# Shaping a minibinder against a Streptomyces DUF222 protein

The starting design is an 86-residue minibinder with a long acidic stretch at its N-terminus and two helices, here called helix 1 and helix 2. Modelling finds no reliable way to seat it on its target, a DUF222 domain-containing protein from Streptomyces. Every structure and effect described here is a prediction, with no binding measurements behind it.

The target sequence, which may be one domain of the protein: MAWIQAQQVGLLADIEADALDARPDGMGWADYDWDFACEDVACALKLSGNTAAERLAVATALEGRFPTTVGLLERGEICYLQAKAVTEVTGTLDPEAAGRVEAMVLPKMPGQSVGQTRRALNRRC

The starting binder: HGGDDDDDEEEEEEEEEAELAEFRAFLQPLEKYFKKMLAGNMKALAKIKARAEENGEPPNEEEVKWVIRKINRWQAYINRAEKLLQ

Each design mutates the current lead, meaning the best design so far, and is compared with it.

## The face of helix 1

The first design combines E19D and Y33R in helix 1. With the binder's placement uncertain, neither Glu19 nor Tyr33 has a known partner. Predicted binding is about the same, and the placement stays unresolved, so the starting design remains the lead.

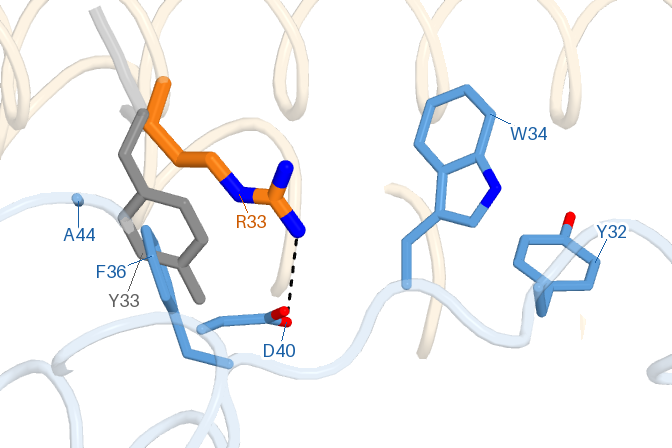
Y33R near target Tyr32, Trp34, Phe36 and Asp40, with the old side chain in gray, the new one in orange and target residues in blue. These views use one predicted model apiece and draw its polar contacts as dashes; the text counts only contacts that most of the models share.

Next, F26W enlarges an aromatic side chain in helix 1, where Phe26 likewise has no dependable contacts. This design is expected to be a far stronger binder and becomes the current lead. The complex now has a defined arrangement, with Trp26 lying against the target's Gln8, Leu11 and Leu45. The broad indole ring probably covers enough of this largely hydrophobic patch to anchor the helix.

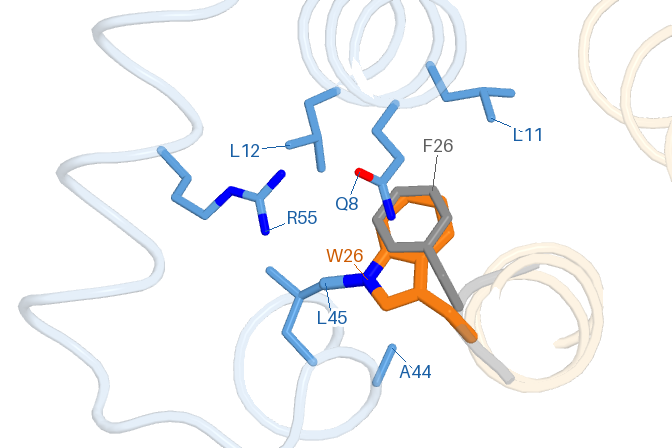
F26W among target Gln8, Leu11, Leu12, Ala44, Leu45 and Arg55.

## Two ends of the interface

E62D shortens an acidic side chain in helix 2 that only grazes the target's Pro24. Predicted binding is essentially unchanged, and the lead stays. Asp62 makes the same glancing contact, which suggests that side-chain length matters little here.

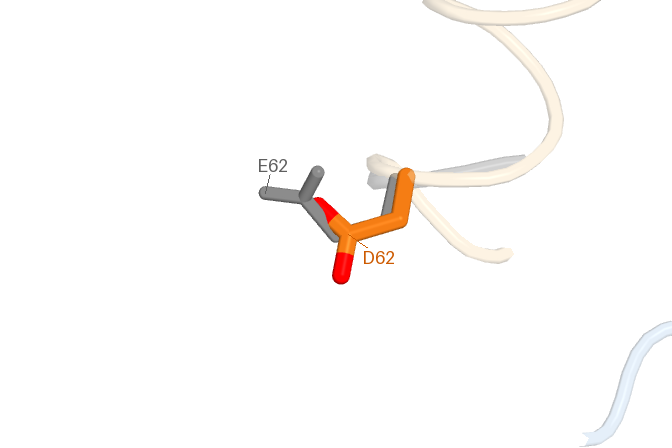
E62D, with no target residue near enough to be drawn.

Back in helix 1, F23Y adds a hydroxyl to a ring that rests against the target's Ile4, Gln7 and Gln8. The design is a poorer predicted binder and is set aside. Tyr23 keeps those neighbours, and binder Lys70 gains a salt bridge to target Asp35, but binder Leu20 loses target Met1 and Ile4. The hydroxyl may fit awkwardly enough to disturb the packing nearby.

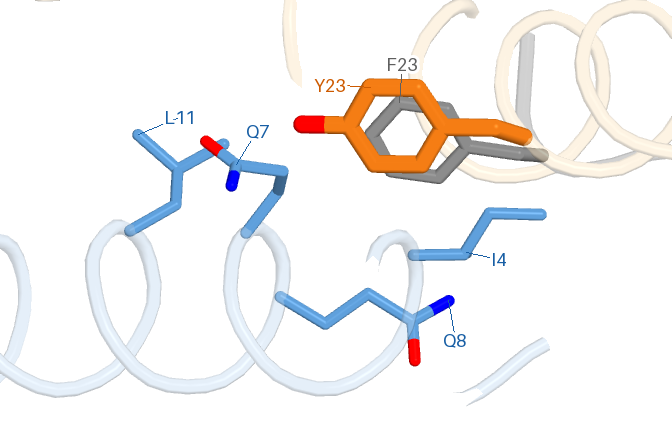
F23Y beside target Ile4, Gln7, Gln8 and Leu11.

## Helix 2 along the target's aspartates

R73M and Y77F arrive together in helix 2. Arg73 forms salt bridges with the target's Asp18 and Asp21, while Tyr77 leans on target Asp14 and hydrogen-bonds to its backbone. The pair is predicted to bind worse, so neither is kept. Met73 still touches Asp18 and Phe77 still touches Asp14, but the salt bridges and hydrogen bond are gone, as is a hydrogen bond from binder Trp74 to Asp18. Removing polar partners from an acidic surface is a plausible cost, though the two effects cannot be separated.

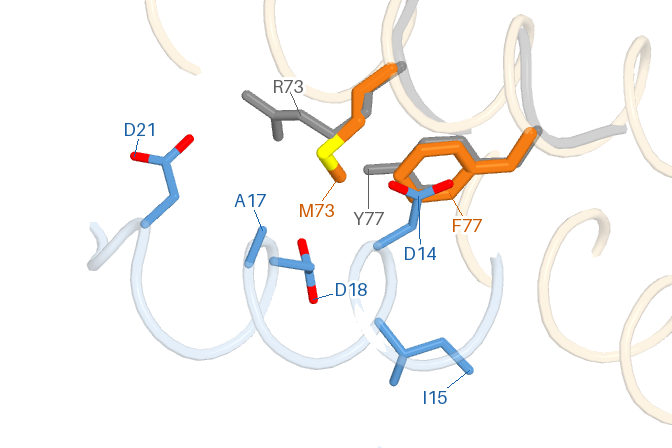
Y77F and R73M alongside target Asp14, Ile15, Ala17, Asp18 and Asp21.

Y77I changes Tyr77 alone, replacing the ring that contacts and hydrogen-bonds to Asp14 with a compact, branched side chain. The result is a better predicted binder and takes over as the current lead. Ile77 stays against Asp14 without the hydrogen bond, so that bond appears dispensable. Elsewhere, binder Trp26 gains target Leu12 and binder Ala44 gains target Trp34, while binder Phe34 loses target Leu11. A smaller residue may let both helices settle more comfortably.

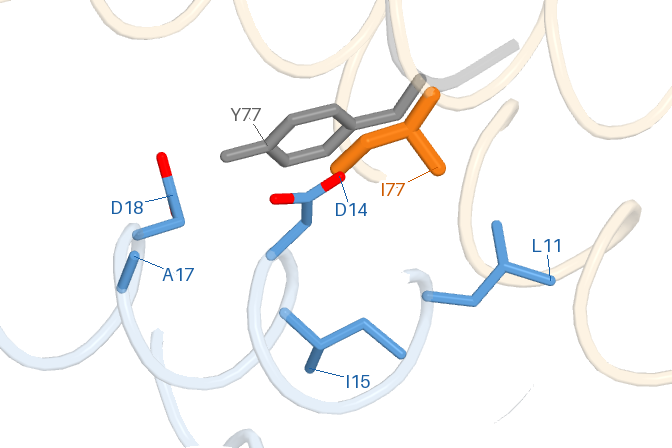
Y77I near target Leu11, Asp14, Ile15, Ala17 and Asp18.

I77F then puts a ring, this time without a hydroxyl, where Ile77 meets Asp14. This design is expected to be a weaker binder, and isoleucine stays. Phe77 also reaches Asp14, but binder Leu84 loses target Gln7, and binder Glu63 moves close to the like-charged target Asp31. With both tyrosine and phenylalanine trailing isoleucine, the bulk or shape of the ring is the likely drawback.

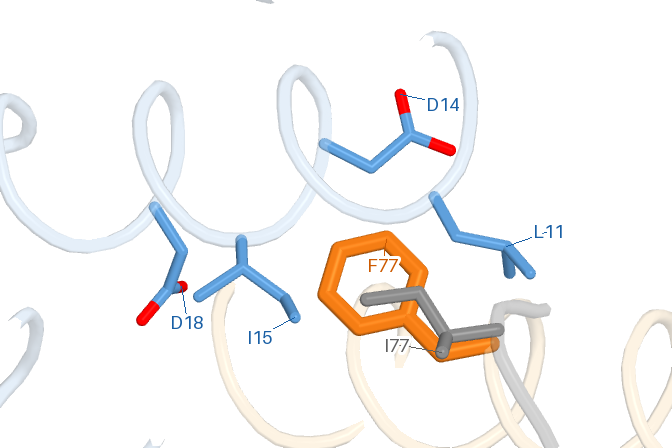
I77F near target Leu11, Asp14, Ile15 and Asp18.

## Around the target's loops and N-terminus

V67L lengthens Val67, a helix 2 residue that sits against the target's loop residue Tyr32. It is predicted to bind worse and is dropped. Leu67 keeps that contact, but binder Tyr33 loses target Ile15 and binder Ala44 loses target Trp34. The extra bulk may nudge the binder out of position.

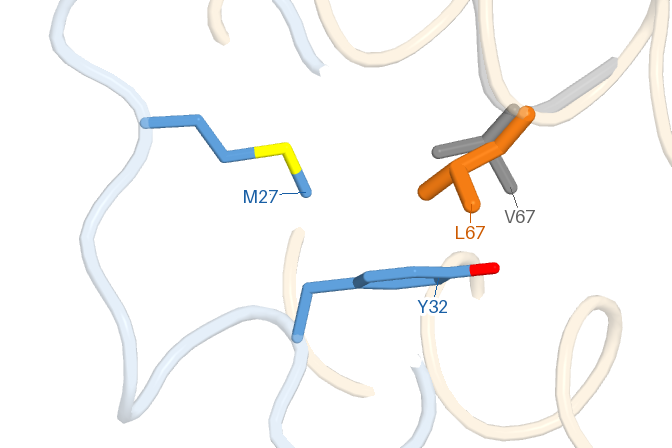
V67L next to target Met27 and Tyr32.

F23N swaps the helix 1 ring that covers the target's Ile4, Gln7 and Gln8 for a small amide. This makes a far poorer predicted binder, and Phe23 is retained. Asn23 hydrogen-bonds to Gln8 but reaches neither Ile4 nor Gln7, and binder Arg80 loses its salt bridge to target Asp14. The new hydrogen bond seems a poor trade for the ring's broad nonpolar surface.

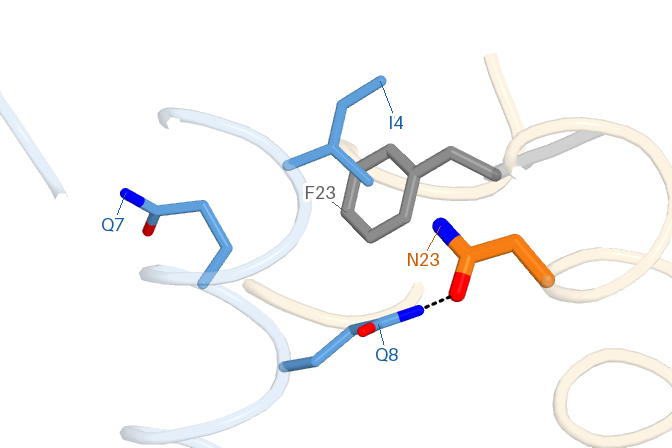
F23N facing target Ile4, Gln7 and Gln8.

The next design pairs E19M in helix 1 with E63D in helix 2. Glu19 touches the target's Met1 and hydrogen-bonds to its backbone, and Glu63 lies against target Met27. Together the mutations are predicted to bind worse, leaving the lead unchanged. Both new residues keep their neighbours, but Met19 cannot make the side-chain hydrogen bond, and binder Leu20 slips off Met1. A looser hold on the N-terminus could explain the result, although E63D may contribute.

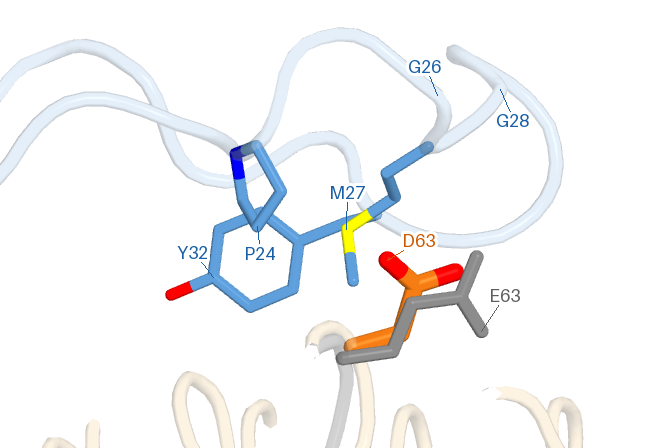
E63D near target Pro24, Gly26, Met27, Gly28 and Tyr32.

## Charged and aromatic contacts on both helices

R80L removes a positive charge from helix 2, where Arg80 runs past the target's Gly10 and Leu11 and forms a salt bridge with Asp14. The design is expected to be a weaker binder and is not carried forward. Leu80 only brushes Leu11. It apparently gives up the salt bridge without offering useful hydrophobic contact in return.

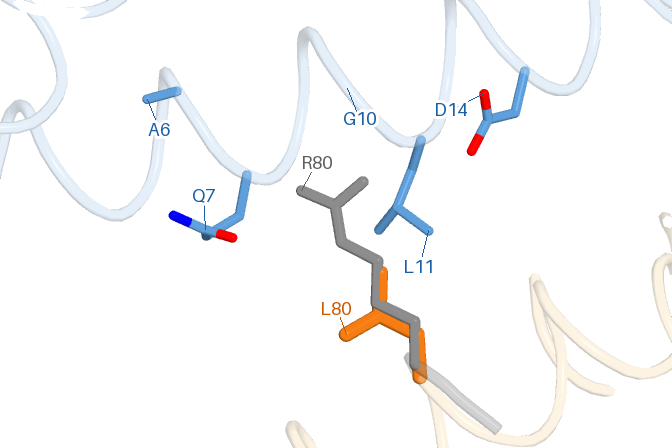
R80L opposite target Ala6, Gln7, Gly10, Leu11 and Asp14.

K47M and R73F make two charged positions nonpolar. Lys47 in helix 1 touches the target's Asp31, and Arg73 in helix 2 pairs with target Asp18 and Asp21. The combination is a poorer predicted binder and is discarded. Met47 has no lasting contact, while Phe73 lies against target Asp14 and Asp18 with no charge to offer them. Binder Glu63 gains a salt bridge to target Arg23, but this seems not to compensate. Either mutation could be responsible.

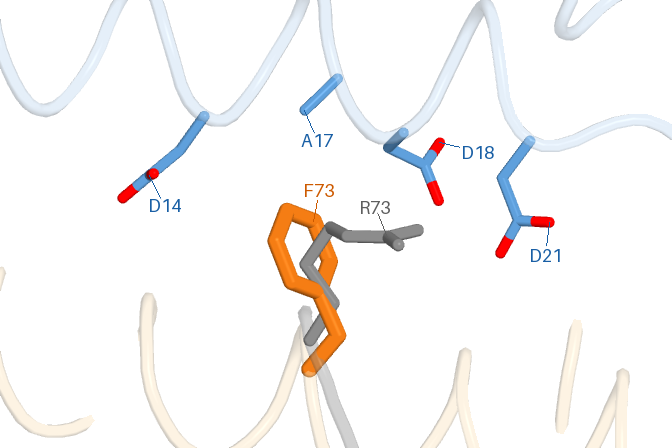
R73F over target Asp14, Ala17, Asp18 and Asp21.

F23R places a long, charged side chain where Phe23 meets the target's Ile4, Gln7 and Gln8. It is predicted to bind far worse, so the lead stands. Arg23 shifts toward target Trp3 and Ile4, away from the glutamines, and binder Glu19 and Leu20 stop resting against target Met1. Taken with tyrosine and asparagine, this suggests that the site prefers a fully nonpolar ring.

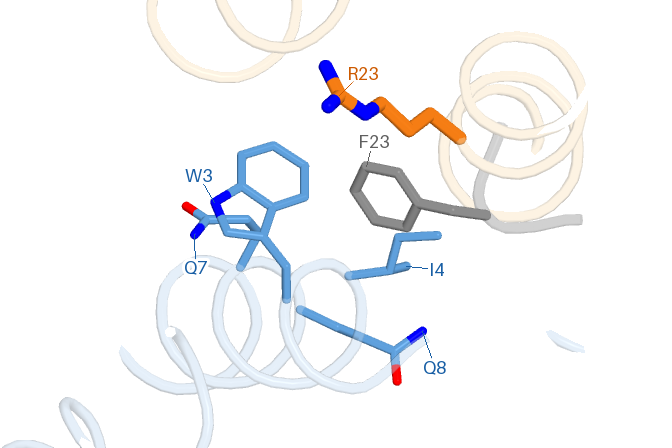
F23R beside target Trp3, Ile4, Gln7 and Gln8.

Y33W enlarges the helix 1 ring that contacts the target's Ile15 and Asp40. The design is expected to bind about as well as the current lead, which keeps Tyr33. Trp33 holds Ile15 and trades Asp40 for target Val41 and Ala44, while binder Trp26 loses target Leu12. Gains and losses may simply cancel.

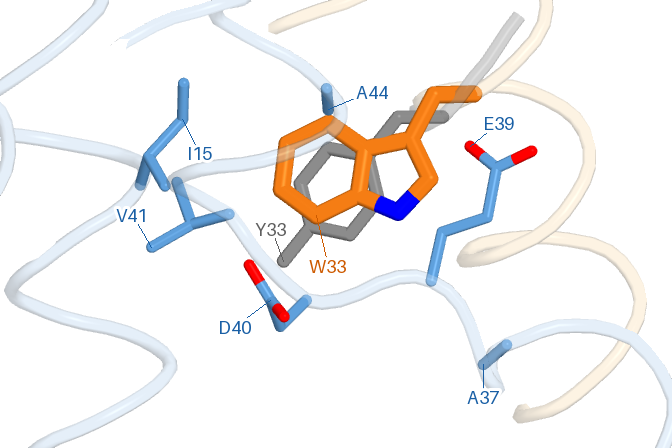
Y33W among target Ile15, Ala37, Asp40, Val41 and Ala44.

M37K and R80K put a lysine in each helix. Met37 rests on the target's Trp34, and Arg80 contacts target Gly10 and Leu11 while pairing with Asp14. This design is predicted to bind better and becomes the current lead with both mutations. Lys37 forms a salt bridge with target Asp35, Lys80 preserves the Leu11 contact and the Asp14 salt bridge, and binder Tyr33 gains a hydrogen bond to target Asp40. Closer matching of the target's negative charge is a reasonable explanation, but neither lysine is tested alone.

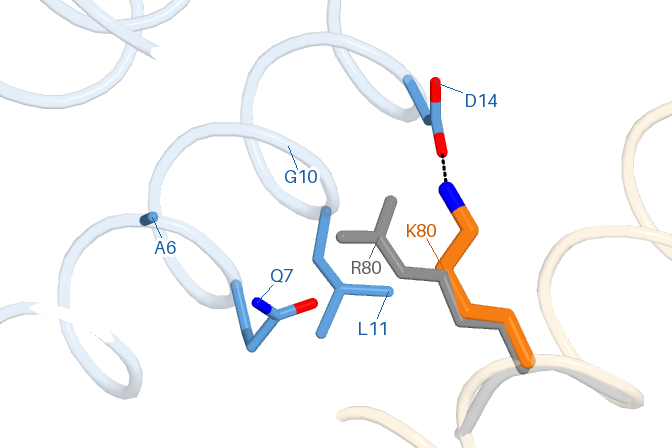
R80K opposite target Ala6, Gln7, Gly10, Leu11 and Asp14.

P29S replaces a helix 1 proline that lightly touches the target's Ala44 and Leu45. The result is a poorer predicted binder, so Pro29 stays. Ser29 is just as marginal, and the local contacts do not explain the difference. Farther away, binder Trp66 and Arg73 lose polar links to target Asp21, perhaps because removing the proline alters the course of the helix.

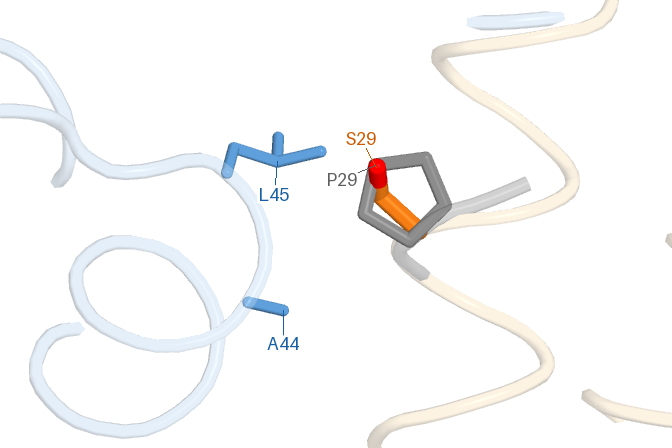
P29S next to target Ala44 and Leu45.

K47E with R73K reverses one charge and conserves another. Lys47 now only skims the target's Asp31, while Arg73 forms salt bridges with target Asp18 and Asp21. The design is expected to be a weaker binder, and neither mutation is kept. Glu47 makes no persistent contact, and Lys73 touches Asp18 but forms neither salt bridge. Arginine's reach and broad guanidinium group may matter here, though a negative charge near Asp31 could also be unfavorable.

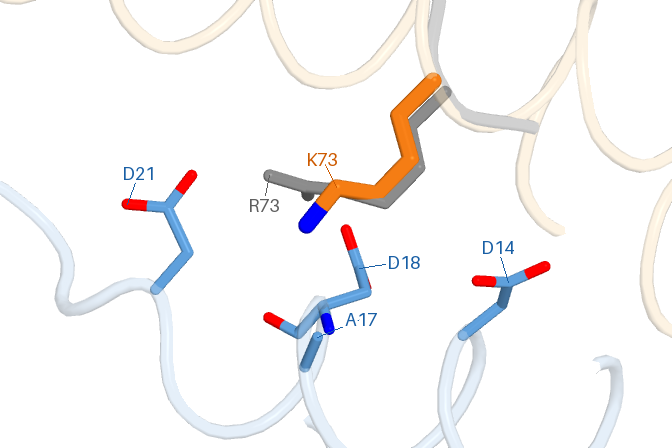
R73K over target Asp14, Ala17, Asp18 and Asp21.

## What this target wants from a binder

The best design overall carries F26W, M37K, Y77I and R80K. It is predicted to bind far better than the starting design, with a confidently modelled interface.

Its sequence: HGGDDDDDEEEEEEEEEAELAEFRAWLQPLEKYFKKKLAGNMKALAKIKARAEENGEPPNEEEVKWVIRKINRWQAIINKAEKLLQ

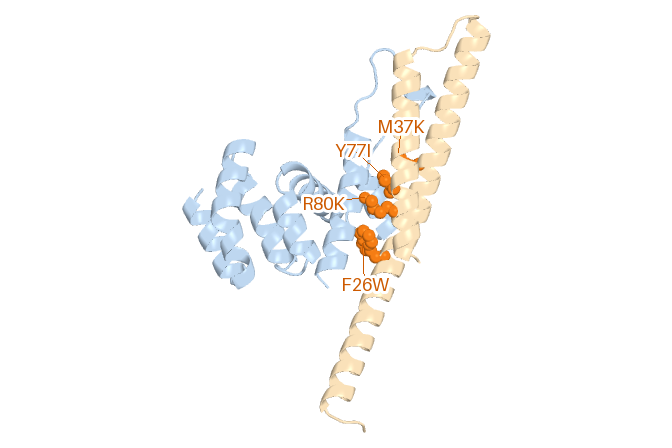
The whole final complex, with the target in pale blue, the binder in pale orange and side chains that differ from the start as orange spheres.

On helix 1, the predictions favor a hydrophobic anchor: Trp26 against target Gln8, Leu12 and Leu45, and Phe23 against target Ile4, Gln7 and Gln8. Binder Glu19 and Leu20 hold the target's N-terminus, while Tyr33 and Phe34 cover target Ile15. Position 33 accepts tryptophan about as well as tyrosine.

Across the acidic surface, they favor positive side chains. Binder Lys37 pairs with target Asp35, Arg51 with Asp31, Arg69 with Asp21, Lys70 with Asp18, and Lys80 with Asp14. Arg73 spans Asp18 and Asp21, and every design replacing it fares worse, though always with a second mutation. Helix 2 also offers Trp66 to the target's Asp21–Pro24 loop and Trp74 to target Ile15 and Asp18, contacts that no design mutates directly. Position 77 does best with the compact isoleucine.

The predictions argue against polar or charged replacements for Phe23, aromatic rings at 77, leucine at 67 or 80, and serine in place of Pro29. They favor a binder that fits nonpolar side chains snugly to the target's hydrophobic patches and meets its aspartates with positive charge.